The target is a DUF393 domain-containing protein from Spartinivicinus.

Target sequence: MDKIIIYYDAVCPSCQRDQQWFNHVIDKNKIEWCDINENKEALLKAGINPKEALTSLHIQLADGAIVNDIDAYIALLKLSPWLRVIAWVMNFKMIKHYLHIIYQKSVHERLKKSNRLP

The site considered here is a largely helical surface bordered by loop and strand residues, with a mixture of charged and hydrophobic side chains. The binder is a 124-residue nanobody (VHH), numbered sequentially and not by an antibody scheme.

Starting sequence: QVQLQESGGGLVQAGDSLRLSCAASGRTISTYTVGWFRQAPGKEREFVAGIGRSGKYKHYADFVKGRFTISRDNVKNTVYLQMNSLKPEDTAVYYCAAEGYFGGDWDEEEFDYWGQGTQVTVSS

A model of the two together, with the target as the first chain:
């Protein structure tokens, strides 16, 4: 498998904005988008809890491994030569931890506003 | 961050075999895709063989297919490159490299962590 599969929430406006942005900056031939709301069987086959797929971004790397949260964003940014340096900075342990906290708060507030808290 | 050290290089005769080892420290190798690269004098560094985290996903450059075998032992925190039927054109410095976010390309720019290299010399 030579493509990264991105499991995203197509009904989430910020996730739609992220998708549009990534499609602009990443070679589309390296990625495949999978809407978690219409593909629950694909999530279960990949071993992803559908509830957890709502609370963090999940992707399957080109070697078949599943990563999520900030690790998923790092992997996607590394697909762009322009953004690879940013991904490298994000991968420092303390920076990743800080970004994780911010990311989880942001996801929680979005799900709270839309009455989709699990 | 993971630190890598290659070993097992040396001077051998054409037709001989060598096994290179890539030992990891600082972090377990189990969360990394690992690739072997080589650089002959005056040439660009080129991909040789790669192995995914589970050991099931493997890829070989066309020029080494059938002669080299990549494997990993996550208990020993080591990745191996078994090189059989060595030829003088295999003479190079061999590097191992690791990447936690493999994107499907075996370009050297994909890999963030590199060893210092081990010399392999194959005499005719």
């Amino acid at each position: 498998m030579d493509k990264i599969i991105i499991y995203y929430d197509a009904v989430c406006p910020s996730c739609q904005r992220d998708q549009q942005w990534f499609n602009h900056v990443i070679d589309k031939n390296k990625i495949e988008w999978c809407d978690i709301n219409e593909n629950k069987e694909a999530l279960l086959k990949a071993g992803i809890n559908p509830k957890e797929a709502l609370t963090s971004l999940h992707i399957q790397l080109a070697d078949g491994a599943i990563v999520n949260d900030i690790d998923a964003y790092i992997a996607l940014l590394k697909l762009s030569p322009w953004l690879r340096v940013i991904a490298w900075v994000m991968n420092f342990k303390m920076i990743k931890h800080y970004l994780h906290i911010i990311y989880q708060k942001s996801v929680h507030e979005r799900l709270k506003k839309s009455n989709r808290l699990p | 961050q993971v630190q890598l050290q290659e070993s097992g290089g040396g001077l051998v005769q054409a037709g001989d075999s060598l096994r290179l080892s890539c030992a990891a420290s600082g972090r377990t190798i189990s969360t990394y895709t690992v690739g072997w690269f080589r650089q002959a004098p005056g040439k660009e560094r080129e991909f040789v063989a790669g192995i995914g985290r589970s050991g099931k996903y493997k890829h070989y450059a066309d020029f080494v297919k059938g002669r080299f075998t990549i494997s990993r032992d996550n208990v020993k925190n080591t990745v191996y490159l078994q090189m059989n039927s060595l030829k003088p054109e295999d003479t190079a410095v061999y590097y191992c490299a690791a990447e936690g976010y493999f994107g499907g390309d075996w370009d050297e720019e994909e890999f963030d962590y590199w060893g210092q290299g081990t010399q392999v010399t194959v005499s005719s």

All structures and binding changes described here are computational predictions, unconfirmed by measurement. Each variant is built on the current lead, the best design up to that point, and compared with it.

## G100L

If the starting binder is edited by G100L in CDR3, it is predicted to bind less strongly. Neither the glycine nor the bulkier leucine version can be placed reliably on the target, so contacts cannot explain the difference. The starting design remains the current lead.

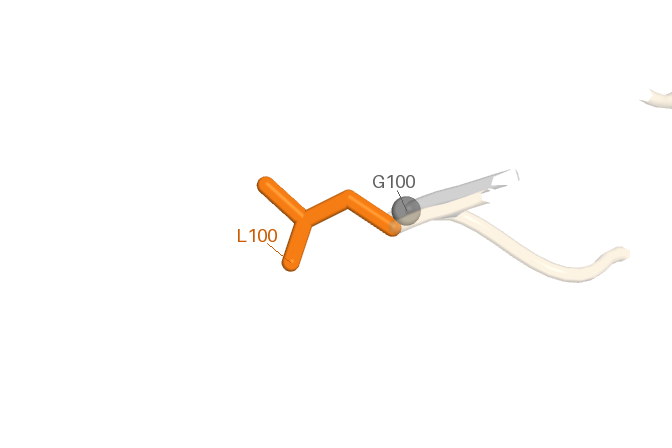
G100L, with the old side chain gray and the new one orange; target residues, blue in close-ups, are too distant to be drawn here. Only one of the repeated predictions is pictured each time, with dashes for its possible hydrogen bonds; the description keeps to bonds found in a majority of the models.

## E110W

The predicted grip on the target tightens with E110W, also in CDR3. The binder now adopts a defined pose, with Trp110 against target Leu79, Pro81 and Arg84. The broad indole ring probably suits these nonpolar surfaces, including the arginine stem, better than a carboxylate does. E110W is carried forward.

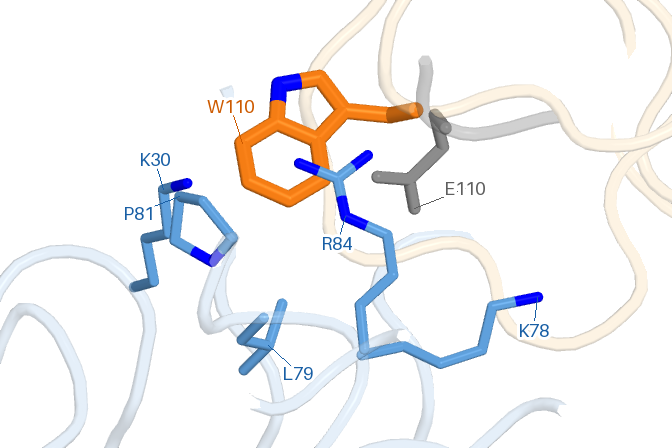
E110W beside target Lys30, Lys78, Leu79, Pro81 and Arg84.

## Y57F

Following Y57F in CDR2, the modelled complex is about equally stable. Tyr57 rests against target Asp63, whereas Phe57 touches both Asp2 and Asp63. Binder Arg53 also exchanges a backbone hydrogen bond to Asp63 for a salt bridge. The tyrosine hydroxyl appears to matter little, and the substitution is not adopted.

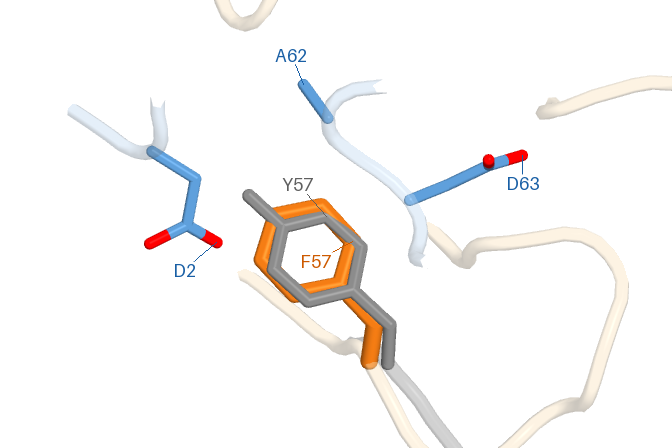
Y57F with target Asp2, Ala62 and Asp63.

## G103N

According to the structural model, G103N in CDR3 greatly increases binding. Gly103 only grazes target Asp2, Ile4, Ala62 and Leu79, while Asn103 settles against Leu79. Elsewhere, binder Tyr57 gains a hydrogen bond to target Asp2, and binder Asp105 a salt bridge with target Lys30. Replacing a flexible glycine may both fill space and steady the loop. G103N joins E110W in the current lead.

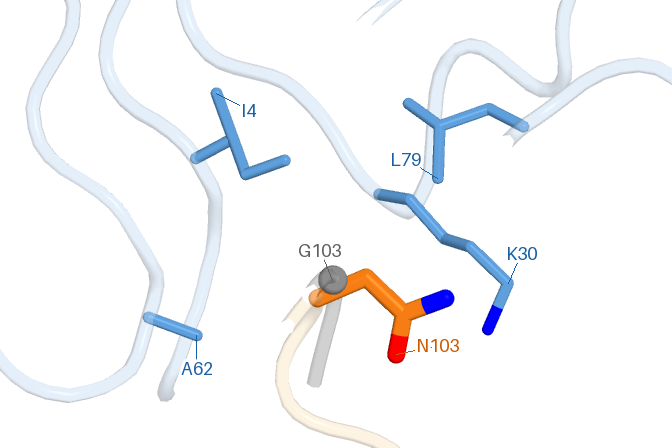
G103N among target Ile4, Lys30, Ala62 and Leu79.

## R53N

The CDR2 variant R53N has far lower predicted affinity than the current lead. Arg53 makes a backbone hydrogen bond to target Asp63 and lies against Ala65, but with asparagine no reliable pose emerges. Arginine's reach and positive charge plausibly suit this acidic loop, and it is retained.

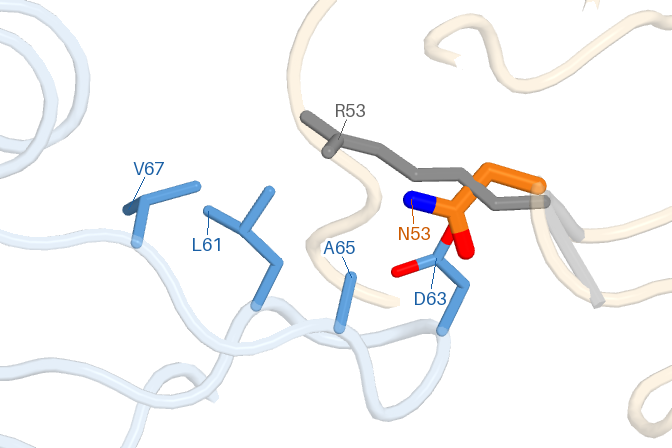
R53N laid onto the earlier design's pose, with target Leu61, Asp63, Ala65 and Val67.

## T33I

If CDR1 is edited by T33I, the binder is expected to bind less strongly. Thr33 hydrogen-bonds to target Asp63, whereas isoleucine merely rests against it, and the bond from binder Tyr57 to target Asp2 also disappears. The cost could come from the missing hydroxyl, the added bulk or both. The lead is unchanged.

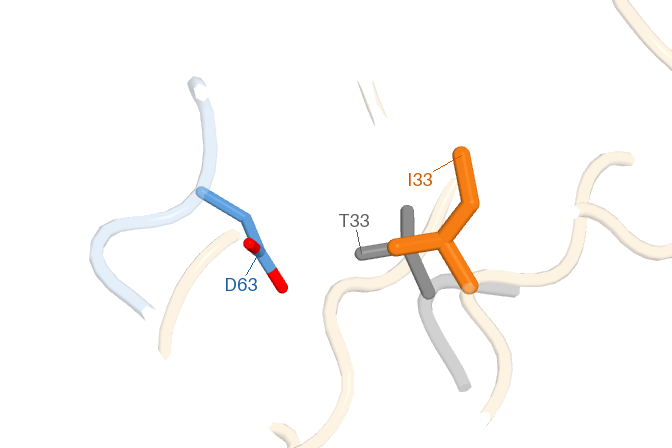
T33I next to target Asp63.

## E99Q and W110Y

The modelled grip loosens sharply when E99Q and W110Y are combined in CDR3. In the lead, Glu99 forms a salt bridge with target Lys78, and Trp110 contacts target Lys30, Leu79 and Arg84. The variant has no dependable pose and is discarded. Either the lost charge or the smaller ring could be responsible, and their effects cannot be separated.

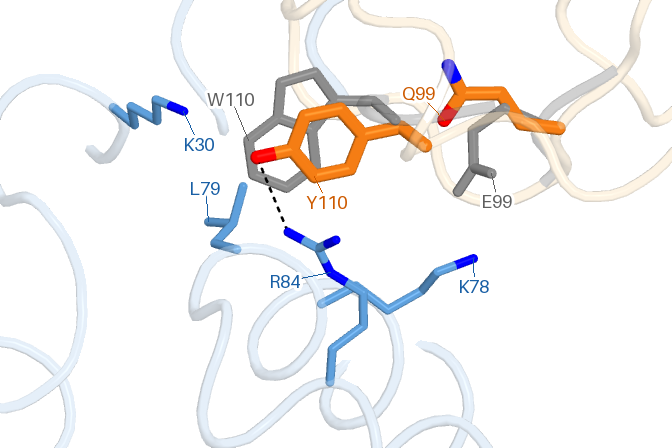
W110Y and E99Q with target Lys30, Lys78, Leu79 and Arg84.

## F102N

Following F102N in CDR3, the complex is predicted to be much less stable. Phe102 shares a backbone-to-backbone hydrogen bond with target Ala62 and lies against Ala62 and Asp63. Asparagine could in principle make the same bond, yet the binder's placement becomes uncertain, suggesting that the ring helps to position this segment. Phe102 stays.

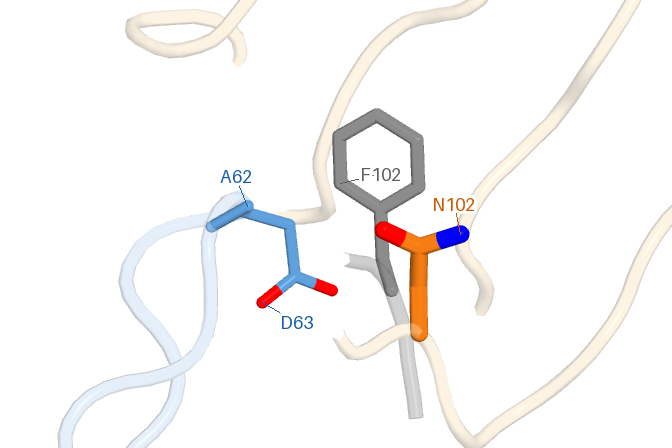
F102N beside target Ala62 and Asp63.

## D112G

In the model, D112G in CDR3 decreases binding. Asp112 forms a salt bridge with target Lys78, while glycine makes no persistent contact, and binder Tyr57 loses its hydrogen bond to target Asp2. The likely cost is the removal of an interaction with nothing to replace it. The substitution is rejected.

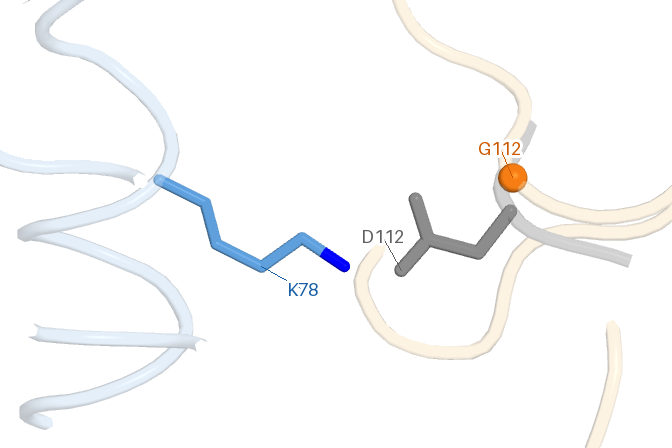
D112G with target Lys78.

## Y57F alongside Asn103

Tried on the lead that now carries Asn103, Y57F again gives similar predicted affinity. This time Tyr57 has a hydrogen bond to target Asp2, and phenylalanine loses all contact with that residue while staying against Asp63. Binder Arg53 again trades its backbone bond to Asp63 for a salt bridge. Either the bond to Asp2 is worth little or that trade offsets it. Tyr57 is kept.

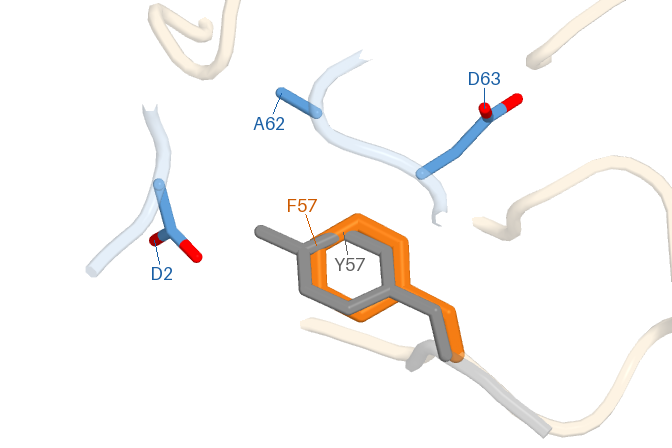
Y57F near target Asp2, Ala62 and Asp63.

## D112N

If CDR3 carries D112N, the binder is predicted to bind less strongly. Asparagine is close to aspartate in size but neutral, and the salt bridge with target Lys78 dwindles to a marginal contact. Binder Glu109 also loses a backbone hydrogen bond to target Arg84. Similar shape apparently cannot make up for the lost charge, and the lead stands.

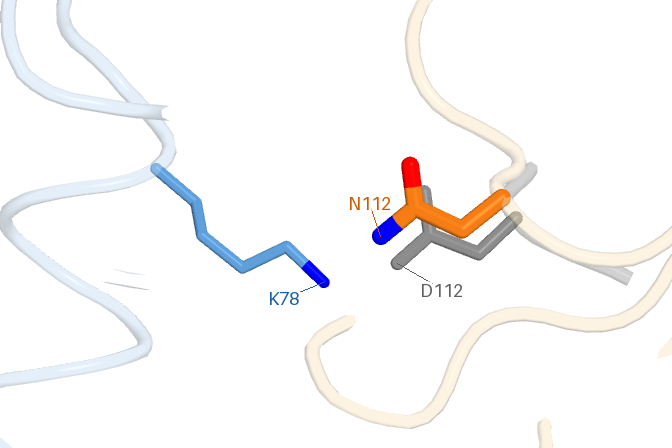
D112N next to target Lys78.

## Y101V

The predicted grip of the CDR3 variant Y101V loosens greatly. Tyr101 hydrogen-bonds to target Asp71 and Asn91 and nestles against them and Ile74, Ala75 and Lys78, all in helices. With valine, no convincing pose is found. A short, branched side chain probably can neither span this surface nor satisfy its polar groups, so Tyr101 remains.

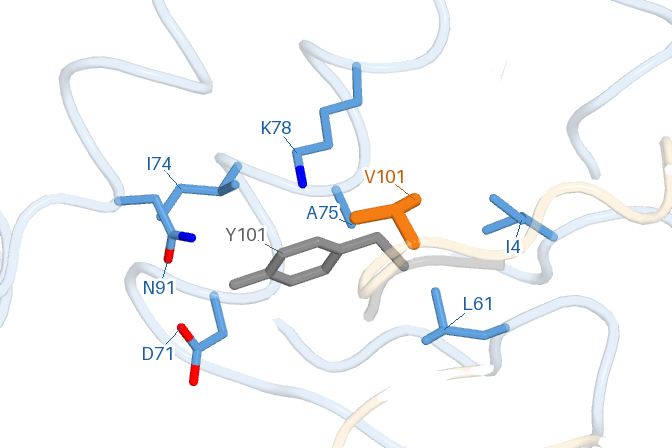
Y101V with target residues including Asp71, Ile74, Ala75, Lys78 and Asn91.

## R53L and G104I

Following R53L in CDR2 and G104I in CDR3, the computed complex is far less stable. In the lead, Arg53 engages target Asp63 and Ala65, while Gly104 only brushes Asp2 and Ala62. The variant cannot be placed with confidence and is dropped. Harm from losing arginine would agree with R53N, but isoleucine might also crowd CDR3, and neither effect is isolated.

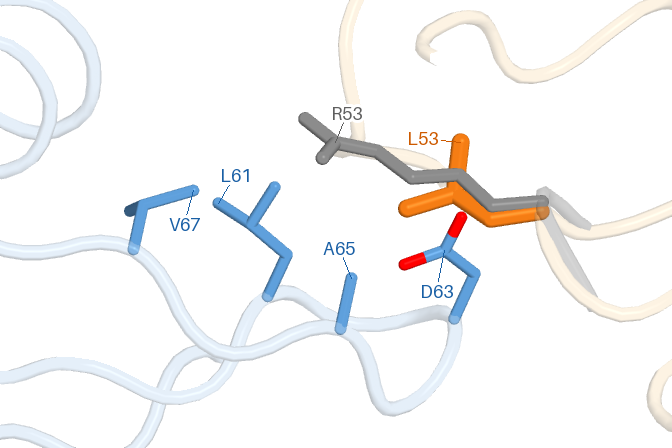
R53L laid onto the earlier design's pose, beside target Leu61, Asp63, Ala65 and Val67.

## Y57L and N103P

According to the model, Y57L in CDR2 together with N103P in CDR3 decreases binding. Leu57 stays against target Asp63 but loses tyrosine's packing and hydrogen bond with Asp2. Pro103 gives up asparagine's firm contact with target Leu79 and only skims it, along with Asp2, Ile4, Lys30 and Ala62. Looser packing at either position could contribute, as could proline's constraint on the backbone. Neither substitution is kept.

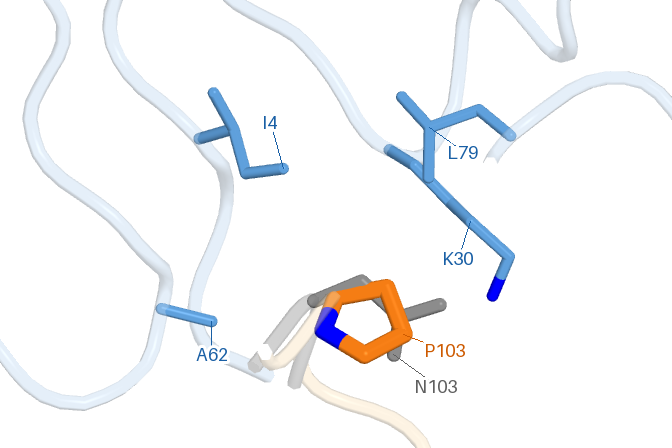
N103P among target Ile4, Lys30, Ala62 and Leu79.

## T33V and D112W

The variant combining T33V in CDR1 with D112W in CDR3 has higher predicted affinity than the current lead. Val33 rests against target Asp63 in place of threonine's hydrogen bond. Trp112 gives up the salt bridge with target Lys78 but lies across Lys78, Ala87, Trp88 and Asn91, a broader contact that may repay the lost charge.

Elsewhere, binder Arg53 gains a salt bridge with Asp63, binder Trp110 a backbone hydrogen bond to Lys78, and binder Tyr113 a hydrogen bond to Asn91. Binder Tyr101 loses its packing against Lys78, and binder Glu109 its backbone bond to target Arg84. This comparison cannot divide the credit, and both substitutions are carried forward.

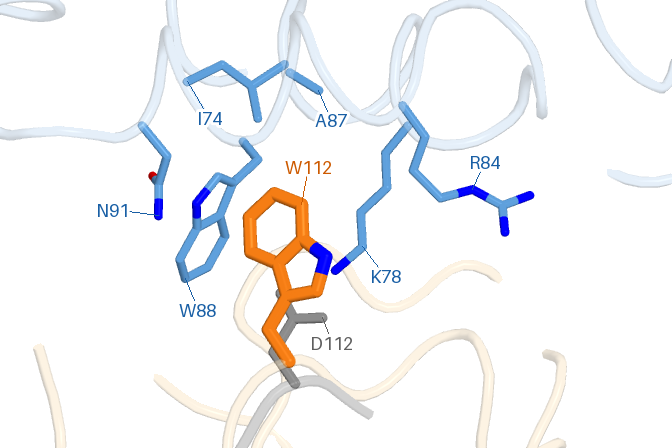
D112W with target Ile74, Lys78, Arg84, Ala87, Trp88 and Asn91.

## W112D

If CDR3 is edited by W112D, leaving Val33 in place, the binder is expected to bind less strongly. The salt bridge with target Lys78 returns, as does binder Tyr101's packing there, but the broad tryptophan contact is gone. Also lost are the links from binder Arg53, Tyr101 and Trp110 to target Asp63 (salt bridge), Lys96 (hydrogen bond) and Lys78 (backbone hydrogen bond), respectively. This reversion isolates position 112 and favors tryptophan in the Val33 background, so Trp112 is retained.

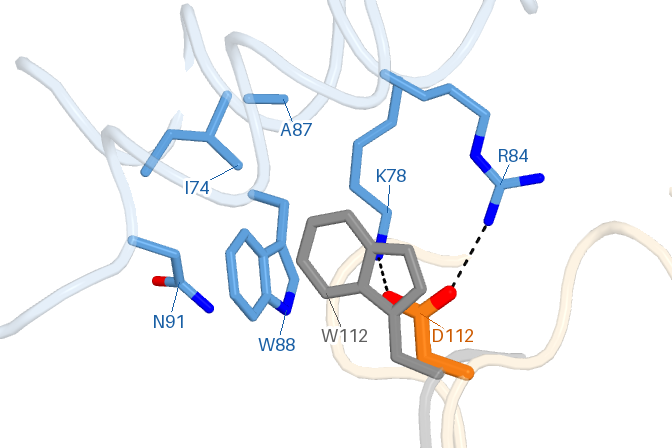
W112D beside target Ile74, Lys78, Arg84, Ala87, Trp88 and Asn91.

## The resulting design and the target's preferences

The best design overall carries T33V, G103N, E110W and D112W. It is predicted to bind far better than the start, with moderate confidence in the modelled interface.

Final sequence: QVQLQESGGGLVQAGDSLRLSCAASGRTISTYVVGWFRQAPGKEREFVAGIGRSGKYKHYADFVKGRFTISRDNVKNTVYLQMNSLKPEDTAVYYCAAEGYFNGDWDEEWFWYWGQGTQVTVSS

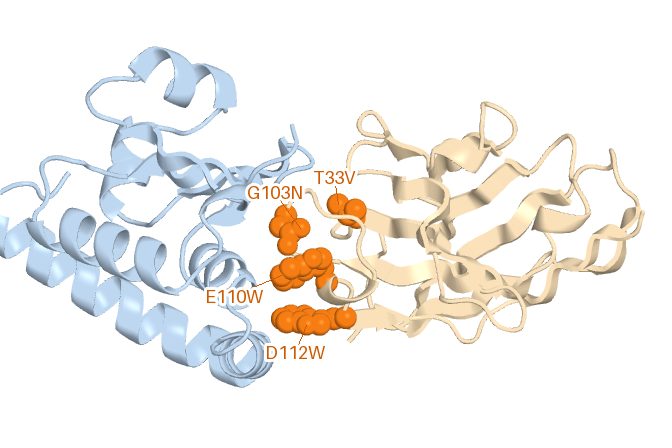
The final complex, with the target pale blue, the binder pale orange and side chains that differ from the start as orange spheres.

The predictions favor an interface carried mainly by aromatic residues in the binder's CDR3. Tryptophan at 110 covers target Lys30, Leu79 and Arg84, and tryptophan at 112 covers Lys78, Ala87, Trp88 and Asn91. Tyrosine at 101 combines packing with hydrogen bonds to the target helices, while phenylalanine at 102 meets the loop at Ala62 and Asp63. Asparagine at 103, against target Leu79, is strongly preferred to glycine.

Complementary charges complete the modelled interface. Binder Arg53 in CDR2 faces target Asp63, and binder Glu99 and Asp105 pair with target Lys78 and Lys30, although neither acid is tested alone. Binder position 57 accepts tyrosine or phenylalanine, and valine at 33 has no demonstrated benefit of its own.

The predictions argue against asparagine at binder positions 53 or 102, valine at 101, isoleucine at 33 and, in the starting background, leucine at 100. The pairs E99Q/W110Y, R53L/G104I and Y57L/N103P are also disfavored. At 112, they favor giving up the salt bridge only when extensive packing replaces it, which tryptophan supplies and glycine and asparagine do not.